Engineer: The target is an SH3 domain-containing protein from Staphylococcus, possibly a single domain of it: MQVWKEGPFRIKGNEAGKLQPGTTINYDEVMLQDGHVWVGYDSFEGERLYLPVREWNGVAPPNHGVGYL

The starting binder is this antibody Fv: VH: QVQLVESGGGVVQPGRSLRLSCAASGFTFSDYVMHWVRQAPGKGLEWVAVIGRSGKWKYYADSVKGRFTISRDNSKNTLYLQMNSLRAEDTAVYYCARRGKPSSGLRRTLEIWGQGTMVTVSS VL: DIQMTQSPSTLSASVGDRVTITCRASQSVNNNLAWYQQKPGKAPKLLIYKASNLQSGVPLRFSGSGSGTEFTLTISSLQPDDFATYYCQQSFSSYTFGQGTKVEIK

Predicted structure:
Amino acid sequence: MQVWKEGPFRIKGNEAGKLQPGTTINYDEVMLQDGHVWVGYDSFEGERLYLPVREWNGVAPPNHGVGYL
Amino acid sequence: QVQLVESGGGVVQPGRSLRLSCAASGFTFSDYVMHWVRQAPGKGLEWVAVIGRSGKWKYYADSVKGRFTISRDNSKNTLYLQMNSLRAEDTAVYYCARRGKPSSGLRRTLEIWGQGTMVTVSS
Amino acid sequence: DIQMTQSPSTLSASVGDRVTITCRASQSVNNNLAWYQQKPGKAPKLLIYKASNLQSGVPLRFSGSGSGTEFTLTISSLQPDDFATYYCQQSFSSYTFGQGTKVEIK
Repeated sequence: MQVWKEGPFRIKGNEAGKLQPGTTINYDEVMLQDGHVWVGYDSFEGERLYLPVREWNGVAPPNHGVGYL
Repeated sequence: QVQLVESGGGVVQPGRSLRLSCAASGFTFSDYVMHWVRQAPGKGLEWVAVIGRSGKWKYYADSVKGRFTISRDNSKNTLYLQMNSLRAEDTAVYYCARRGKPSSGLRRTLEIWGQGTMVTVSS
Repeated sequence: DIQMTQSPSTLSASVGDRVTITCRASQSVNNNLAWYQQKPGKAPKLLIYKASNLQSGVPLRFSGSGSGTEFTLTISSLQPDDFATYYCQQSFSSYTFGQGTKVEIK
């Protein structure tokens, strides 16, 4: 799954690589951008990364949690 | 000392163009996402645009999309805003702002601001 | 587009007063809310991030609370340096500022 490095934007130049299936993340920020729910989290390397997790359905997930891929 | 200094404001007619600069000093400019925010006289703050650390990605408020271009030159520690097809409603003080570092916990807040430069669009 | 509405627009207060400013979002912004202070002729200064976290160097008399759609900035004992305009900002969906609250000397 594609992750993004400097904000919740699917824009060329903002790519930060991909997560493998089965990866878990500890997120602590939730955002709504361009019709999608995004989470923000810190990688093991201390880099701030952003991940779109689902289409917006009117309800945001909790503002922190564990994400499973 | 961390400092942001805007310049290039002035009085211009509607439909004309203007280019703003923001000179950064006292920090590693290329490590930070940068923003422009504006404030019409006597009014509140309005976010305008954001640019990634390398300058490769950009995002705009709907009110300026297609008319304004944010850019940066990391070798000169300078942020730019090219404003085309200016309208009276673009009249404002324009601030550049530095986002907090990703690891700081500040998320996407605007940590450091410049003093602003005035743009007046009138006939 | 998320609209942020502050109240009151202006308040008059004396040194030593407890001051409360409210910010309301048109939809939930979770805890993605910041507060800024702006003095006349100067740039805004970040006070609060994540709804309730004090930025480094900000006096402890400032505090923030709330989540979702209702947020409050409180100054526990107003000082002369605190007469300014205060803005909330959401960063849940794009970026939107409130219209501002001017705190004036009574």

Where do they meet?

Analyst: All structures and binding outcomes here come from computation, not measurement. Numbering is sequential along each chain, and antibody residues carry a heavy-chain or light-chain label. The heavy chain covers the target's loop from Glu6 to Asn14 and reaches strand residues including Glu29, Met31, Gln33 and Arg48. The light chain follows the target's strand from Val30 to Gln33 and meets its loop from Ala60 to Asn63.

Engineer: What does light-chain Ser93Glu, in CDR-L3, do?

Analyst: It comes out behind the starting design in the prediction. The serine lies against target Leu32 and hydrogen-bonds to its backbone. A longer, charged side chain may fit poorly beside that leucine, but the variant has no reliable modelled pose to check.

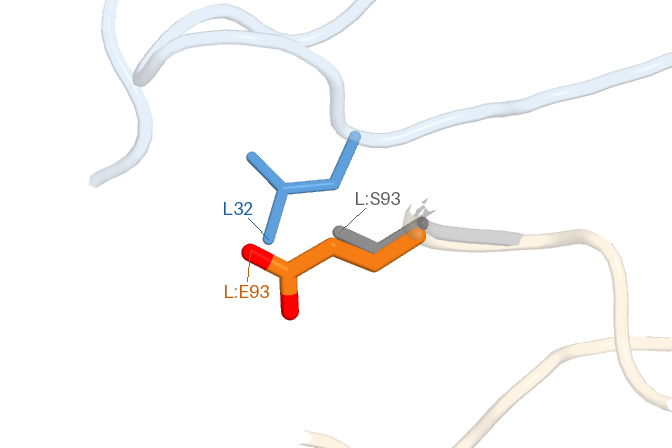
Light-chain Ser93Glu beside Leu32, with the old side chain gray, the new one orange and the target blue. Throughout, dashed lines are the polar contacts of just the one model drawn; the discussion ignores those that don't recur across predictions.

Engineer: And heavy-chain Trp57Ser with light-chain Asn31Tyr/Phe92Trp?

Analyst: The predicted effect is strongly negative. In CDR-H2, the tryptophan covers target Glu6, Phe9, Ile11, Gly13 and Asn14, hydrogen-bonding to Glu6 and Asn14. The asparagine only grazes target Asn63, while the phenylalanine fills a hydrophobic patch around target Val30 and Leu32. Serine could hardly cover the tryptophan's area, but with three mutations and an uncertain pose, blame cannot be assigned.

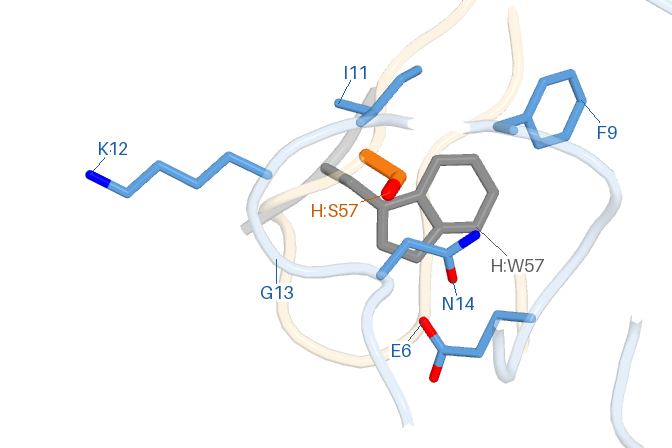
Heavy-chain Trp57Ser laid onto the earlier pose, near target Glu6, Phe9, Ile11 and Asn14.

Engineer: How does heavy-chain Tyr59His, also in CDR-H2, fare?

Analyst: It ranks much lower. The tyrosine rests on target Phe9 and Gln33 and hydrogen-bonds to Gln33 and Asp34. Histidine is shorter and probably cannot do both jobs, although no dependable pose emerges.

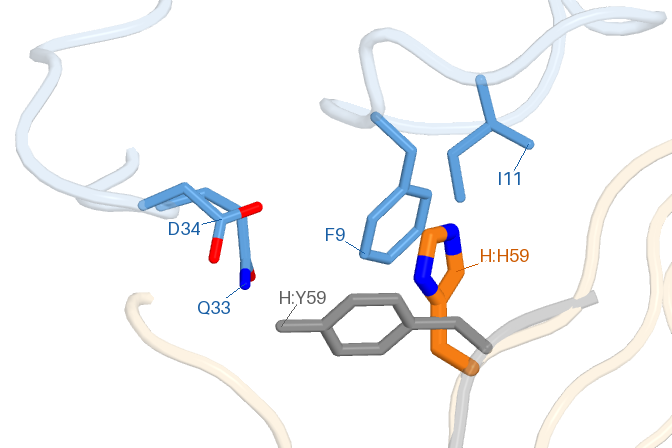
Heavy-chain Tyr59His laid onto the earlier pose, near target Phe9, Gln33 and Asp34.

Engineer: What about heavy-chain Arg108Thr in CDR-H3?

Analyst: It is predicted to impair binding severely. The arginine's long side chain lies across target Pro8, Met31 and Tyr50. The variant's placement is uncertain, but a short, branched threonine presumably leaves that surface uncovered.

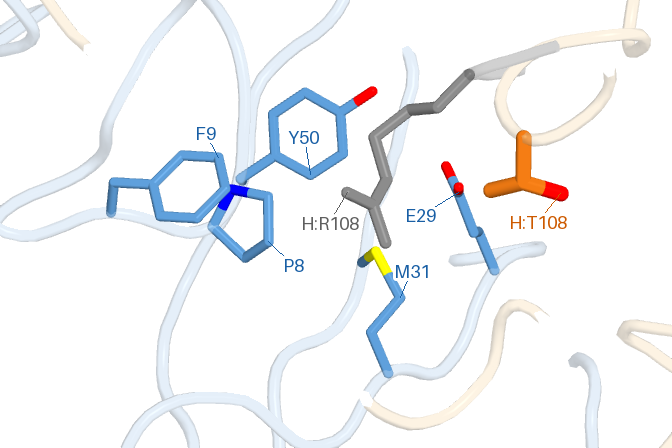
Heavy-chain Arg108Thr with target Pro8, Glu29, Met31 and Tyr50.

Engineer: And light-chain Phe92Met in CDR-L3?

Analyst: This is computed to be favorable and becomes the best design so far. Methionine keeps the packing on target Val30 and Leu32 and the backbone-to-backbone hydrogen bond with Leu32, while giving up Met31, Trp56 and Ala60. Lost contacts do not explain a gain; perhaps the flexible side chain settles more easily than a rigid ring.

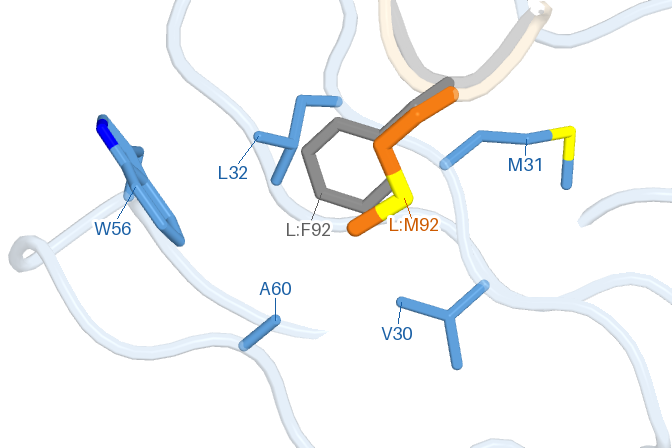
Light-chain Phe92Met among target Val30, Met31, Leu32, Trp56 and Ala60.

Engineer: What happens with light-chain Asn30Gln in CDR-L1?

Analyst: It comes out ahead in the prediction and is carried forward. Both amides hydrogen-bond to the backbone of target Pro61 and lie against Asn63, but glutamine drops the hydrogen bond to Asn63. Its extra length may ease the geometry, though the contacts show no clear cause.

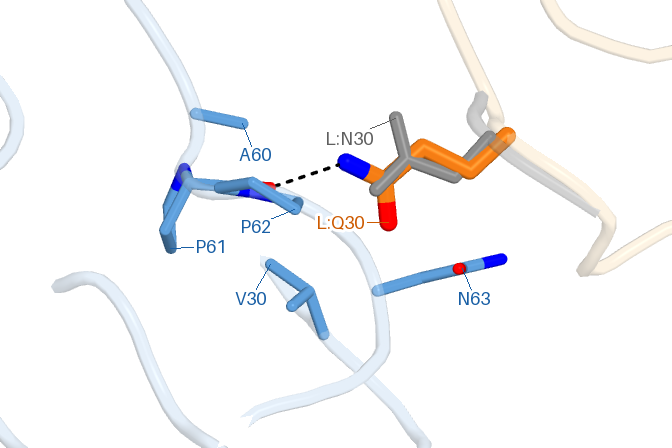
Light-chain Asn30Gln beside target Pro61 and Asn63.

Engineer: And light-chain Asn53Lys in CDR-L2?

Analyst: The predicted effect is about neutral, so the asparagine stays. Neither residue makes lasting contact with the target, and the added charge apparently finds no partner.

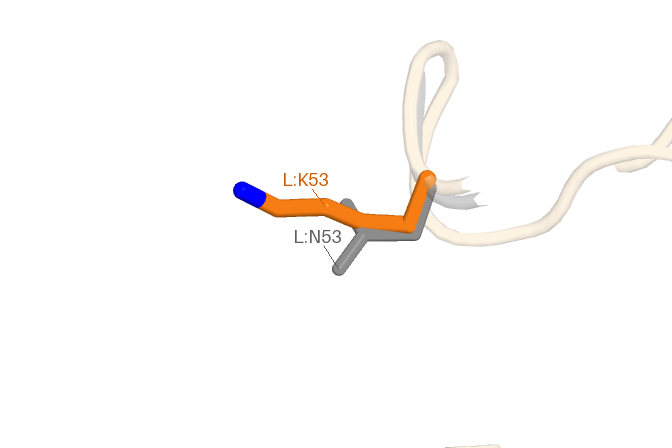
Light-chain Asn53Lys, with no target residue near enough to draw.

Engineer: What does light-chain Ser94Gly, in CDR-L3, give?

Analyst: It falls far behind in the prediction. The serine's backbone hydrogen-bonds to target Gln33, which glycine merely brushes. Heavy-chain Tyr59 also loses target Ile11, and heavy-chain Arg108 loses target Tyr50. Having no side chain, glycine may leave the loop too loose.

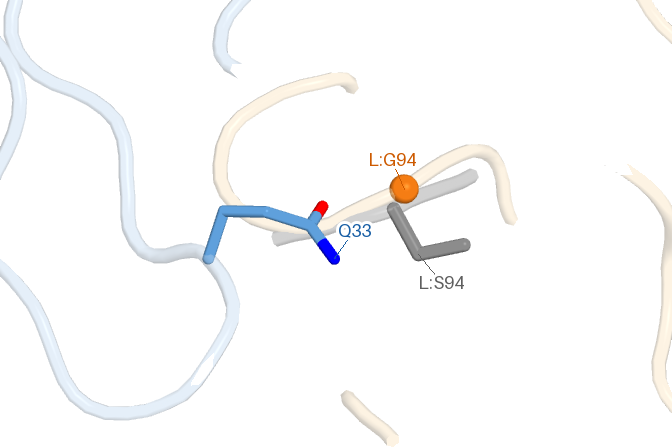
Light-chain Ser94Gly next to target Gln33.

Engineer: How about heavy-chain Trp57Tyr?

Analyst: It is computed to be highly unfavorable. Tyrosine still covers target Glu6, Phe9, Ile11 and Asn14, but the hydrogen bonds to Glu6 and Asn14 disappear, as does that from heavy-chain Tyr59 to target Asp34. Target Gly13 now meets heavy-chain Lys56 instead. An aromatic ring alone seems insufficient; tryptophan's shape and hydrogen bonding probably both matter.

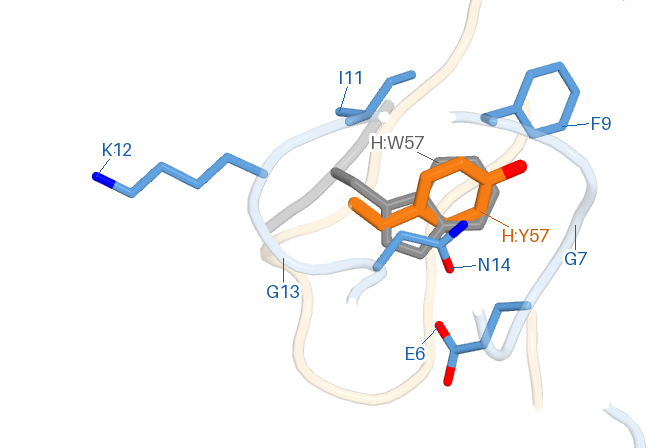
Heavy-chain Trp57Tyr against target Glu6, Phe9, Ile11, Gly13 and Asn14.

Engineer: And heavy-chain Arg53Lys/Ser103Lys with light-chain Ser94Met?

Analyst: Together they are predicted to improve binding, giving the new best design so far. In CDR-H2, heavy-chain Lys53 keeps the packing and backbone hydrogen bond to target Glu6 but loses the salt bridge. In CDR-H3, heavy-chain Lys103 touches target Gly46 and hydrogen-bonds to its backbone, where serine had no stable contact. Light-chain Met94 trades the hydrogen bond for packing on target Phe9 and Gln33.

The new contacts may outweigh the losses, though no single mutation can take the credit. Target Gly13 again passes to heavy-chain Lys56, and the Ile11 and Tyr50 contacts lost with glycine go here too, so those changes alone probably do not explain the earlier drops.

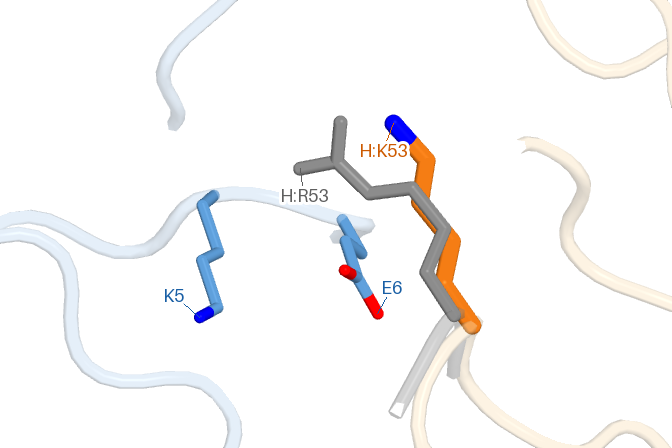
Heavy-chain Arg53Lys near target Lys5 and Glu6.

Engineer: What comes of heavy-chain Lys56Arg/Trp57Tyr/Arg99Gln?

Analyst: The combination ranks far lower. Heavy-chain Arg56 still touches target Gly13 but sits near the similarly charged Lys5. The tyrosine bonds to the backbone of target Glu6 but loses Asn14, and the glutamine gives up heavy-chain Arg99's hydrogen bond to that backbone. Heavy-chain Val33 also leaves Glu6, among other losses, while heavy-chain Arg107 gains a salt bridge to target Asp28. The tyrosine is costly alone, so the other two mutations cannot be judged.

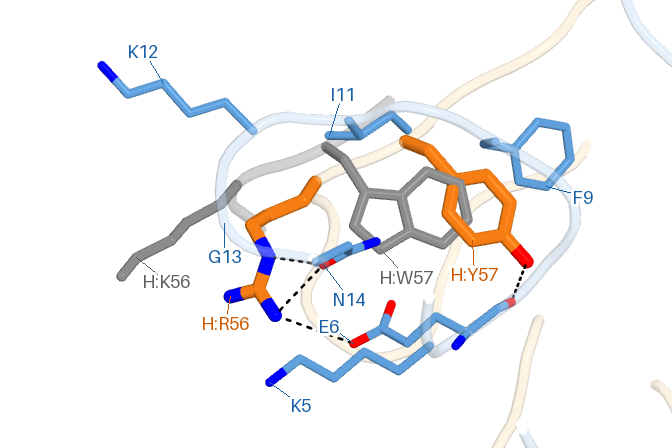
Heavy-chain Lys56Arg/Trp57Tyr near target Lys5, Glu6, Gly13 and Asn14.

Engineer: And heavy-chain Arg107Lys/Arg108Leu with light-chain Ser93Pro?

Analyst: These are computed to be very unfavorable, with no trustworthy pose. Beforehand, heavy-chain Arg107 bonds to the backbone of target Asp28 and lies on Glu29, while heavy-chain Arg108 covers Pro8 and Met31 and by now forms a salt bridge with Glu29. Leucine cannot supply that charge, and proline could disrupt the light chain's hydrogen bond to target Leu32. Any of the three might contribute.

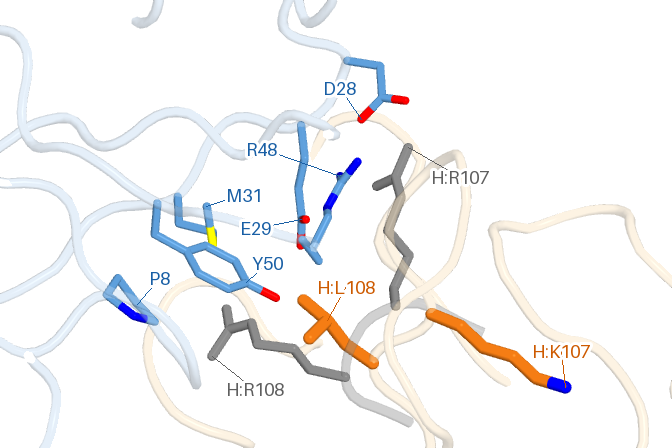
Heavy-chain Arg107Lys/Arg108Leu laid onto the earlier pose, near target Pro8, Asp28, Glu29 and Met31.

Engineer: What about heavy-chain Gly52Val in CDR-H2?

Analyst: Predicted binding is greatly impaired. The glycine only just reaches target Glu6, so little direct contact is at stake. Valine may crowd that glutamate or distort the antibody loop, but the pose is too uncertain to tell.

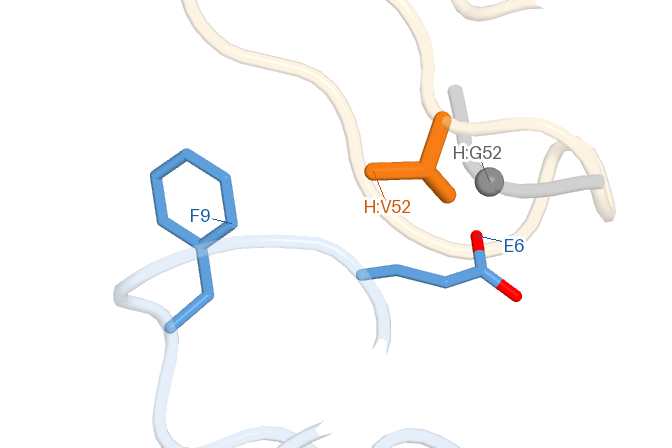
Heavy-chain Gly52Val near target Glu6 and Phe9.

Engineer: And heavy-chain Lys56Glu with light-chain Gln30Asp/Met92Phe?

Analyst: That step comes out behind in the prediction. The glutamate keeps the contact with target Gly13. The aspartate stays against target Asn63 but loses the bond to Pro61's backbone, plausibly because it lacks an amide donor. Phenylalanine regains target Met31, and light-chain Ser93 packs on target Leu32 again. The result fits the earlier preference for methionine without isolating it.

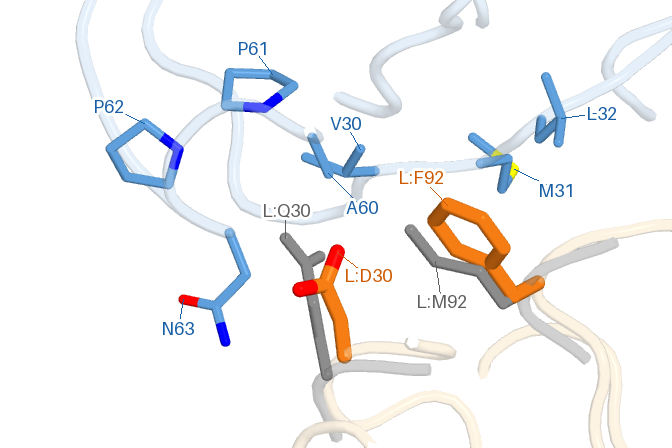
Light-chain Gln30Asp/Met92Phe with target Val30, Met31, Leu32, Pro61 and Asn63.

Engineer: How do heavy-chain Gly52Ala/Lys103Arg and light-chain Asn31Thr do?

Analyst: Their predicted effect is sharply negative. Alanine, like glycine, just skims target Glu6. The arginine leaves target Gly46 for a salt bridge with Asp42, the threonine hydrogen-bonds to Asn63, and heavy-chain Arg107 pairs with Asp28. However, heavy-chain Trp57 loses its hydrogen bond to Glu6, and heavy-chain Arg108 its salt bridge to Glu29. As with valine, crowding near Glu6 is plausible, but the mutations cannot be separated.

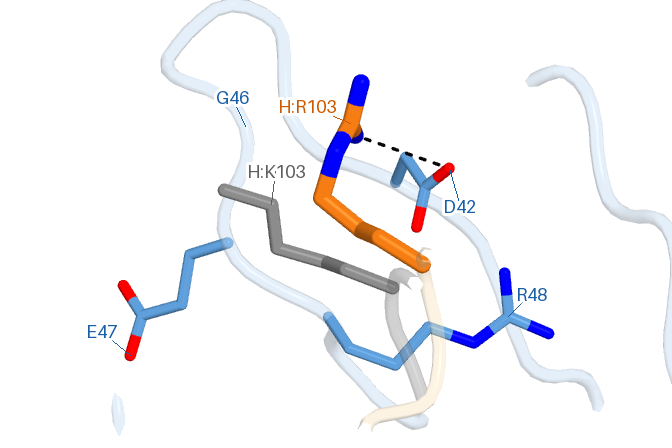
Heavy-chain Lys103Arg near target Asp42, Gly46, Glu47 and Arg48.

Engineer: Which design is best overall?

Analyst: The one with heavy-chain Arg53Lys/Ser103Lys and light-chain Asn30Gln/Phe92Met/Ser94Met. It ranks far higher than the start, and its interface is predicted with confidence: VH: QVQLVESGGGVVQPGRSLRLSCAASGFTFSDYVMHWVRQAPGKGLEWVAVIGKSGKWKYYADSVKGRFTISRDNSKNTLYLQMNSLRAEDTAVYYCARRGKPKSGLRRTLEIWGQGTMVTVSS VL: DIQMTQSPSTLSASVGDRVTITCRASQSVQNNLAWYQQKPGKAPKLLIYKASNLQSGVPLRFSGSGSGTEFTLTISSLQPDDFATYYCQQSMSMYTFGQGTKVEIK

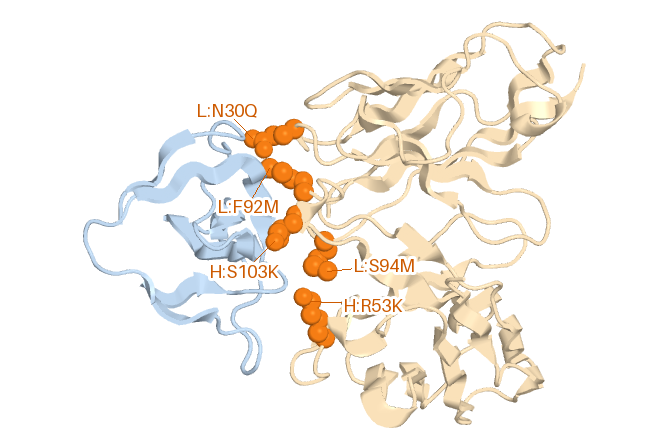
The final complex, with the target pale blue, the binder pale orange and the changed side chains as orange spheres.

Engineer: So what does this target want?

Analyst: Around target Glu6, Phe9 and Gln33, the predictions favor heavy-chain Trp57 and Tyr59, large aromatics that both pack and hydrogen-bond, with glycine kept at heavy-chain 52. Across target Pro8, Met31 and Glu29, they favor the long, positive heavy-chain Arg108.

Along the target's Val30 to Gln33 strand, they favor flexible, hydrophobic light-chain Met92 beside small, polar light-chain Ser93, while light-chain Gln30 offers an amide to target Pro61. Light-chain Met94 and heavy-chain Lys53 and Lys103 are supported only as a group.

They disfavor shrinking heavy-chain 57, 59 or 108, enlarging heavy-chain 52, and placing glutamate at light-chain 93 or glycine at light-chain 94. Extra salt bridges are no guarantee of better predicted binding when the contacts around target Glu6 weaken.